# Mutational analysis of a minibinder against a bacterial DUF3303 domain-containing protein

A surface that mixes nonpolar and charged groups poses a particular problem: a binder must cover the hydrocarbon while compensating any polar group that it takes out of water. The site examined here, on a bacterial DUF3303 domain-containing protein, placed methionine, leucine and phenylalanine among glutamate, lysine and loop backbone.

Target sequence (possibly a single domain): MARYLLLWEMDRTKIPVNPEERGVGTGMLLELVKQDLKEGKIKDWGVFAGEHAGYSVLEGNEMDILNLIQRYTPFVYFETHPIASVAHVDEMIKALTK

Starting binder of 87 residues: SRLRRLRDEFRRALLRLRARQRRAASSGSSSGGAGAGLTEFAIEFIDVNPDPVAARLAAYLEQFIKHFEKAGEEELVRQLRRILRRV

Computed backbone of the complex, before any changes:
Amino acid sequence: MARYLLLWEMDRTKIPVNPEERGVGTGMLLELVKQDLKEGKIKDWGVFAGEHAGYSVLEGNEMDILNLIQRYTPFVYFETHPIASVAHVDEMIKALTK
Amino acid sequence: SRLRRLRDEFRRALLRLRARQRRAASSGSSSGGAGAGLTEFAIEFIDVNPDPVAARLAAYLEQFIKHFEKAGEEELVRQLRRILRRV
Repeated sequence: MARYLLLWEMDRTKIPVNPEERGVGTGMLLELVKQDLKEGKIKDWGVFAGEHAGYSVLEGNEMDILNLIQRYTPFVYFETHPIASVAHVDEMIKALTK
Repeated sequence: SRLRRLRDEFRRALLRLRARQRRAASSGSSSGGAGAGLTEFAIEFIDVNPDPVAARLAAYLEQFIKHFEKAGEEELVRQLRRILRRV
């Protein structure tokens, strides 16, 4: 099972201008995040303090990423970065130094 | 399913609210635009997240009740409370 770093950013055109309305709307998205954490669909989540952007960690495959993204579209954009483990780097080093 | 019917009731209430907000905005009333951003957000959110989980639907209803109670939307709040009791 692979690990991915997902960098998310809210679509500014979907964020209500009024602060209270924005709080309610953001809260709806946060409930999705809480459910995804509870169900193990994501392993970690955070917002970069002071931004409308952050990260999540997903363990799975590309289909798991596609399914996750659809629940947040069109409110949130994602960049996906596959993560190599220490073990993967060890194997690379072994191949380089044999 | 029961949760799907309750979500549909919530969505219909939001659609009626949107229609009122749009009519008020076209007449030039600044008060008619209050909450419009949230209303549009919520309708779109429900449309892309059609399969409700009871805890999430309840949380959404509670948040909307709190917000629209402050805004004086008494009829909407009564409708949402009726839905929430059945979640």

All structures were computer-generated, and all effects on binding were predicted from them rather than measured. Each mutant was compared with its parent, the best design available at that point.

## 1. F45K

F45K, when placed in the starting design, shifted predicted binding very unfavorably. Phe45, in binder helix 2, had rested against target Met28, Leu29, Leu32 and Phe75, whereas the lysine mutant could not be placed reliably. Exchanging an aromatic ring for a charge probably sacrificed packing on this nonpolar patch and added a desolvation cost.

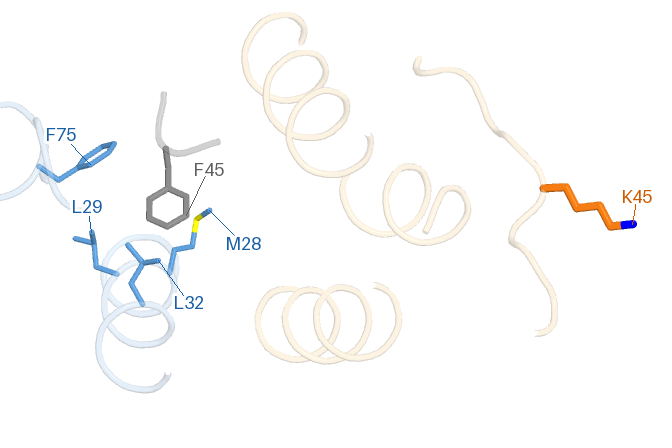
F45K laid onto the parent's pose, with the old side chain gray, the new one orange, and target Met28, Leu29, Leu32 and Phe75 blue. Throughout, dashed lines are the polar contacts of just the one model drawn; the text counts only contacts that most of the models share.

## 2. L38K, V48S and K70R

The binder carrying L38K, V48S and K70R greatly underperformed the parent in predicted binding. Binder Leu38 had contacted target Glu21 and Val24, Val48 had grazed the target loop around Thr73, and Lys70 had formed a salt bridge with target Glu20. No dependable pose remained. Losing the leucine's packing was a plausible cause, although the mutations were not separated.

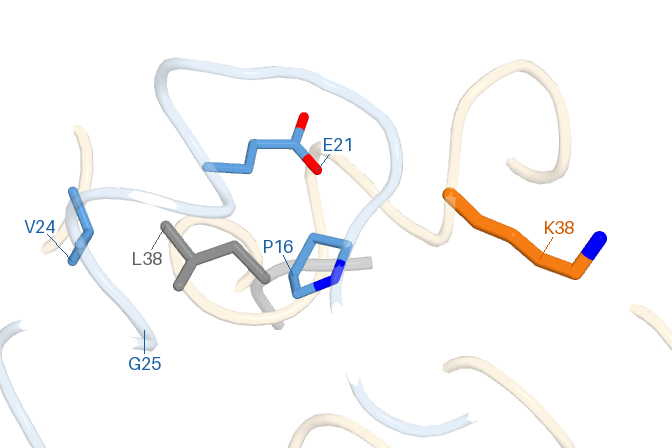
L38K laid onto the parent's pose, beside target Pro16, Glu21, Val24 and Gly25.

## 3. H67F

Carrying H67F, the binder was predicted to attach more firmly. His67, in binder helix 3, had lain against target Glu20 and Val24; phenylalanine kept those contacts and added Glu21. The less polar ring probably suited the valine and the hydrocarbon portions of the glutamates. This mutant became the parent.

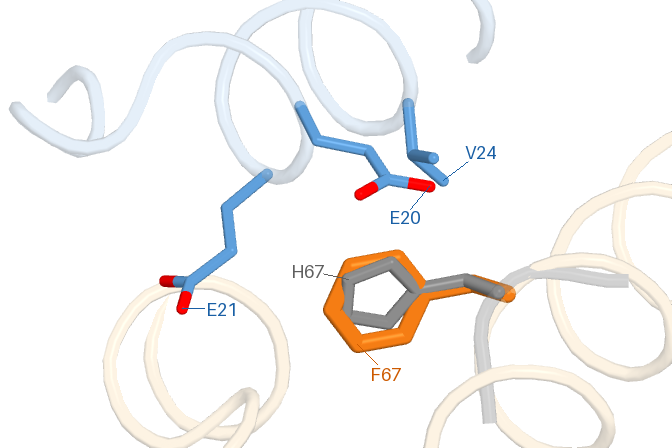
H67F with target Glu20, Glu21 and Val24.

## 4. G35Y and F41V

In terms of modelled binding, G35Y with F41V made the binder far inferior to the parent. The backbone of binder loop residue Gly35 had hydrogen-bonded to target Glu21, while Phe41 in helix 2 had spanned target Pro16, Gly25, Met28, Leu29 and Phe75. The mutant had no convincing placement, which could have reflected a less flexible loop, the missing ring, or both.

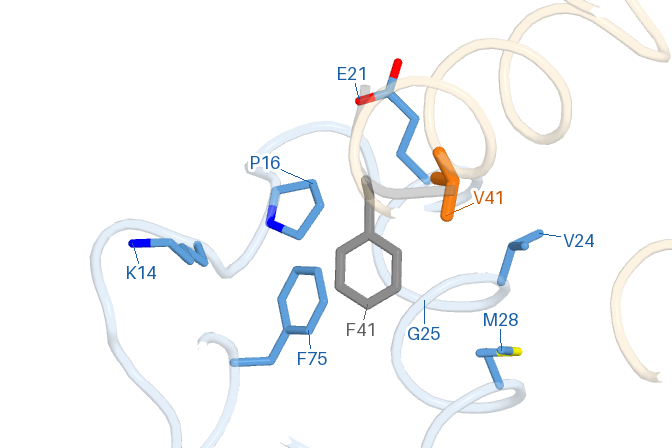
F41V with target residues including Pro16, Gly25, Met28 and Phe75.

## 5. E44V

With E44V, computed binding improved. Glu44, in binder helix 2, had formed a salt bridge with target Lys14 and touched Pro74 and Phe75. Valine gave up the ion pair but retained the packing. A nonpolar neighbor for these rings was apparently worth more than a salt bridge competing with water. E44V was carried forward.

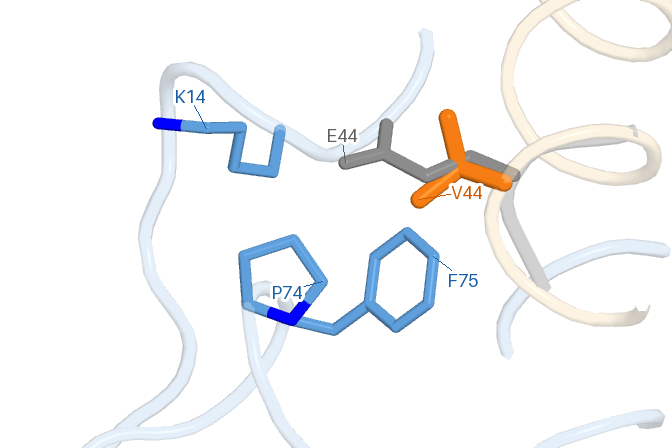
E44V with target Lys14, Pro74 and Phe75.

## 6. Q63I

Introducing Q63I into the parent moved predicted binding in an unfavorable direction. Gln63, in binder helix 3, had only brushed target Val24, and isoleucine made fuller contact with it. The contacts therefore did not explain the decline, and glutamine was retained.

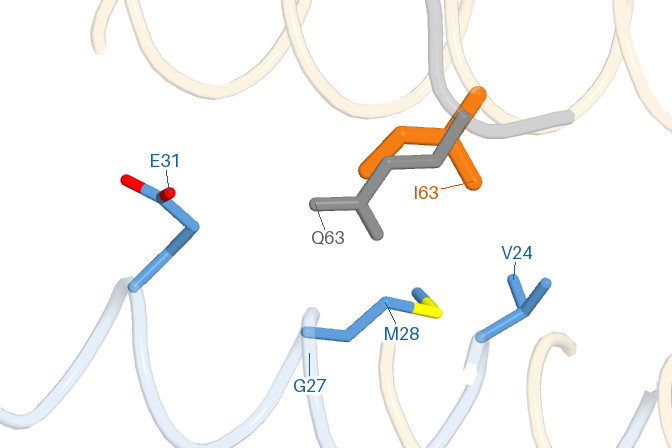
Q63I with target Val24, Gly27, Met28 and Glu31.

## 7. N49W

The N49W mutant fell far short of the parent in modelled binding. Binder loop residue Asn49 had nestled against target Leu32 and Arg71 and hydrogen-bonded to the Arg71 backbone. Tryptophan, despite its size, kept only a glancing contact with Leu32. The compact amide probably offered a geometry that the bulky ring could not reproduce.

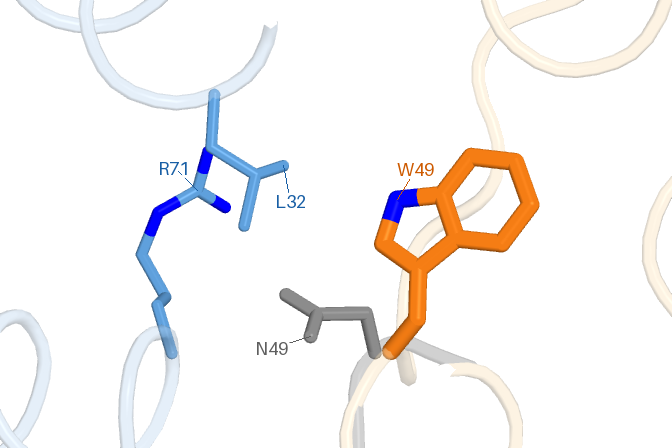
N49W with target Leu32 and Arg71.

## 8. A59P

Bearing A59P, the binder was expected to hold the target much less firmly. Binder Ala59 had sat against target Glu31, while proline made no persistent target contact. Because proline lacks the backbone NH used in helical hydrogen bonding, distortion of helix 3 may have mattered more than the lost contact.

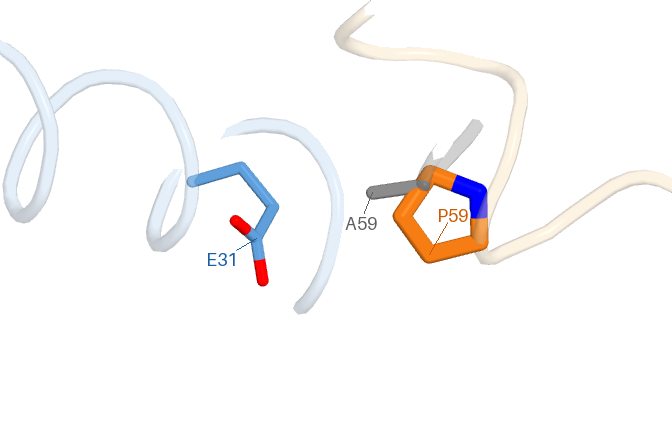
A59P with target Glu31.

## 9. V48Q, A55K and A59V

For predicted binding, V48Q, A55K and A59V together made the binder superior to the parent. Where binder Val48 had only skimmed the surface, Gln48 hydrogen-bonded to the backbone of target Gln70 and Thr73. In helix 3, Lys55 formed a salt bridge with target Glu39, whereas alanine had made no lasting contact, and Val59 preserved the packing against target Glu31.

Elsewhere, binder Pro52 gained contact with target Leu32, while binder Arg56 left Leu32 and formed a salt bridge with Glu31. The new polar interactions plausibly accounted for the gain, but no individual mutation could be credited. All three were carried forward.

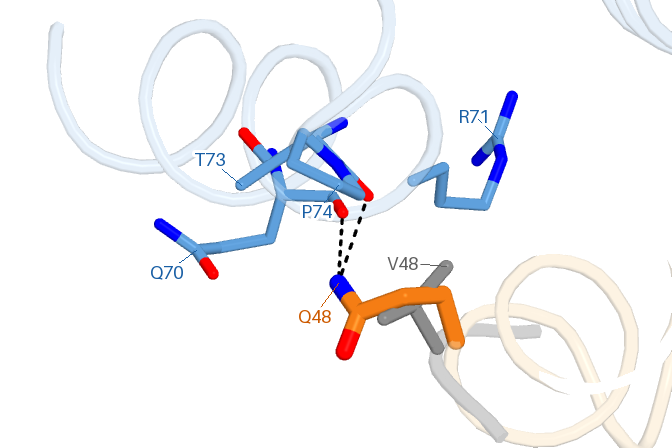
V48Q with target Gln70, Arg71, Thr73 and Pro74.

## 10. F41V

When F41V was made alone, predicted binding became much worse. Binder Phe41 had bridged target helix residues Gly25, Met28 and Leu29 and loop residues Pro16 and Phe75; with valine, no well-defined complex emerged. Valine was probably too short to fill this space, and the mutation was damaging even without G35Y.

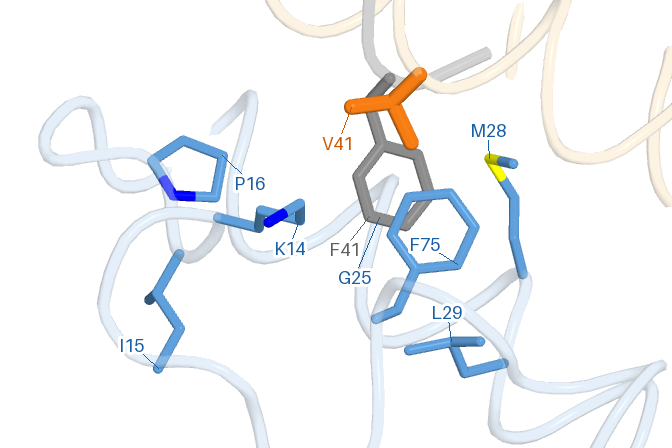
F41V with target residues including Pro16, Met28, Leu29 and Phe75.

## 11. G35K, F41V and V59S

Placed together in the parent, G35K, F41V and V59S shifted computed binding sharply for the worse. Binder Gly35 had bonded to target Glu21, Phe41 had covered the nonpolar patch, and Val59 had touched target Glu31. The mutant's orientation was uncertain. Since F41V alone had caused a large loss, little could be inferred about its companions.

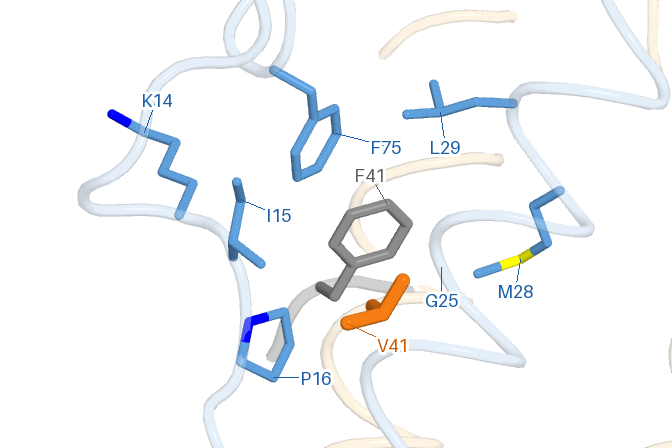
F41V with target residues including Ile15, Pro16, Gly25 and Phe75.

## 12. L38V, F45Y and F67K

The binder with L38V, F45Y and F67K performed far below the parent in predicted binding. Binder Leu38 and Phe67 had both covered target Glu21 and Val24, and Phe45 had occupied the patch around target Leu29. No reliable pose was found. A shortened side chain, a buried hydroxyl or a charge replacing a ring could each have contributed.

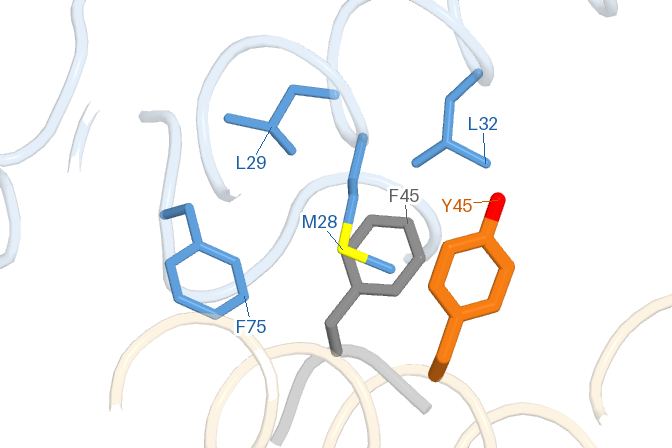
F45Y with target Met28, Leu29, Leu32 and Phe75.

## 13. F41I

With F41I in place, the binder was predicted to attach far more weakly. The packing of binder Phe41 between target Pro16, Met28 and Phe75 gave way to an ill-defined complex. As with valine, hydrophobicity alone appeared insufficient, suggesting that the site favored the reach and flat face of a ring over a β-branched side chain.

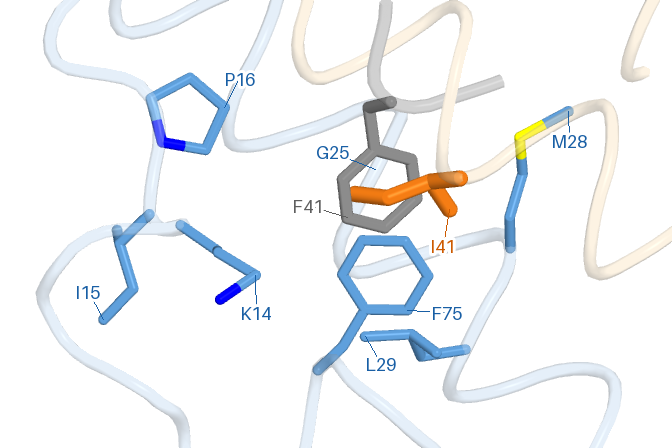
F41I with target residues including Pro16, Gly25, Met28 and Phe75.

## 14. F41M, V44L and F45K

In computed binding, F41M, V44L and F45K left the binder markedly inferior to the parent. All three original helix 2 residues had contacted target Phe75, and the mutant could not be positioned with confidence. F45K, already harmful in the starting design, may have been enough, so the effects of methionine and leucine remained unresolved.

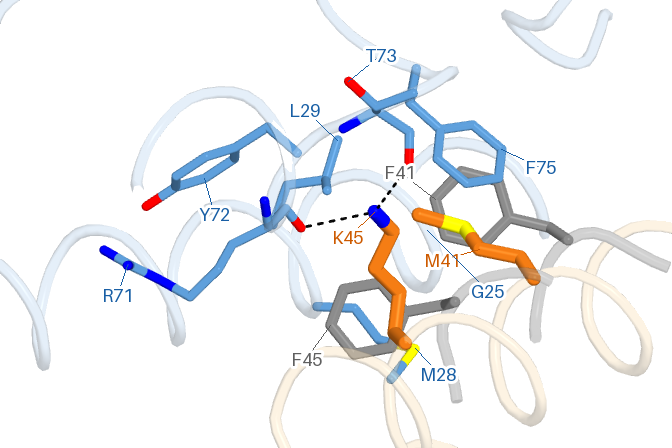
F41M and F45K with target residues including Met28, Leu29, Arg71 and Phe75.

## 15. F41R and Q48R

For F41R with Q48R, predicted binding deteriorated greatly. Binder Arg41 hydrogen-bonded to the target Lys14 backbone and still touched Pro16 and Phe75, but lost Gly25, Met28 and Leu29. Binder Arg48 kept the bond to the target Thr73 backbone but not to Gln70, and binder Gly37 lost its backbone bond to target Glu21. The new hydrogen bond apparently could not repay these combined losses.

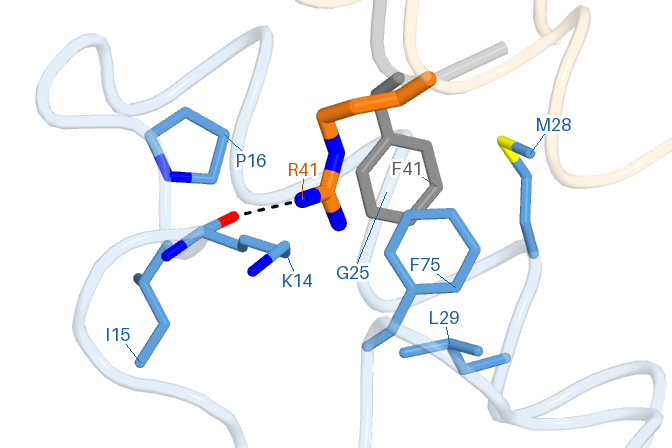
F41R with target residues including Lys14, Pro16, Met28 and Phe75.

## 16. G37S, R56A and F67L

Adding G37S, R56A and F67L to the parent had a strongly unfavorable effect on modelled binding. Binder Gly37 had bonded to target Glu21, Arg56 had engaged target Glu31 and Gln35, and Phe67 had covered target Glu20, Glu21 and Val24. The mutant lacked a trustworthy pose. Crowding at position 37, the lost salt bridge and reduced packing were all possible causes.

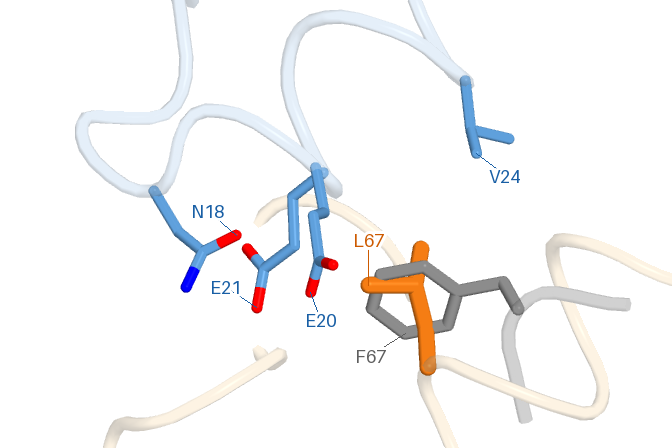
F67L with target Asn18, Glu20, Glu21 and Val24.

## 17. N49M

The binder carrying N49M trailed the parent by a wide margin in predicted binding. Methionine could not donate the hydrogen bond that binder Asn49 had made to the target Arg71 backbone, and no clear binding mode was obtained. Together with N49W, this suggested that the loop position needed a small polar group.

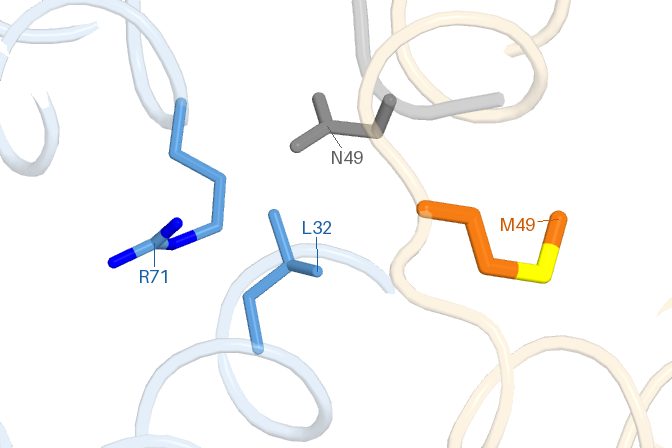
N49M with target Leu32 and Arg71.

## 18. R56S and Q63M

Carrying R56S and Q63M, the binder was expected to attach more firmly. At binder position 56, serine replaced arginine's salt bridge to target Glu31 and packing against Gln35 with hydrogen bonds to both, and also rested against Glu31. Binder Met63 lay over target Gly27 and Met28, where glutamine had scarcely reached Met28. Its unbranched chain may have fitted better than isoleucine had, although neither mutation was tested alone.

Binder Tyr60 also gained a hydrogen bond to the target Met28 backbone. Binder Lys55 gained contact with target Gln35 but approached the like charge of Lys41. Both mutations were retained.

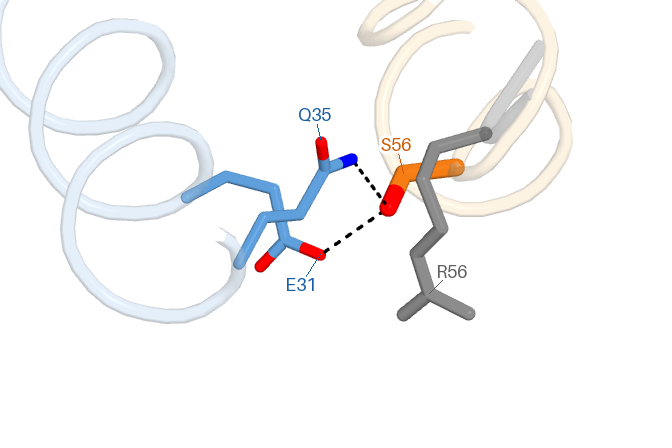
R56S with target Glu31 and Gln35.

## Final design and preferences of the site

The best design combined E44V, V48Q, A55K, R56S, A59V, Q63M and H67F. Its predicted binding was far better than that of the starting binder, and its interface was modelled with confidence.

Final sequence: SRLRRLRDEFRRALLRLRARQRRAASSGSSSGGAGAGLTEFAIVFIDQNPDPVAKSLAVYLEMFIKFFEKAGEEELVRQLRRILRRV

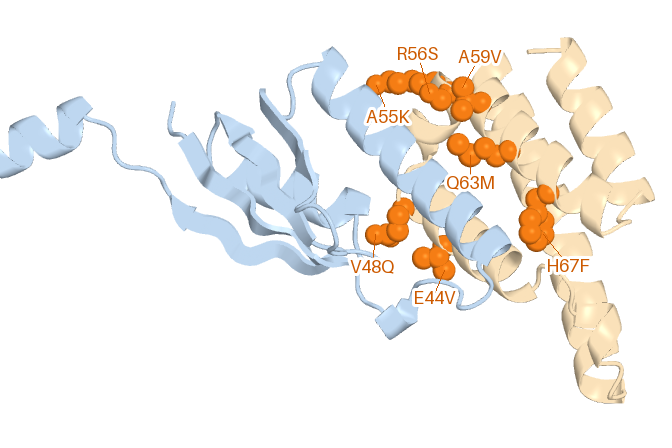
The final complex, with the target pale blue, the binder pale orange, and side chains differing from the start shown as orange spheres.

The predictions favored an aromatic core of binder Phe41 and Phe45 against target Met28, Leu29 and Phe75. They also favored nonpolar side chains around it, with Val44 beside target Pro74 and Phe67 over target Val24. Binder Leu38, Tyr60, Met63 and Phe64 completed this surface, although their separate contributions were not established.

At the margins, the predictions favored well-placed polar groups, most clearly binder Asn49 against the target Arg71 backbone. Gln48 bonding to target backbone, Lys55 facing target Glu39, and Ser56 between target Glu31 and Gln35 were supported only in combinations. The best model also retained backbone bonds from binder Gly35, Gly37 and Leu38 to target Glu21, and the salt bridge from binder Lys70 to target Glu20. On the binder, the predictions disfavored β-branched residues at position 41, lysine at 45, large hydrophobic residues at 49, proline at 59 and isoleucine at 63.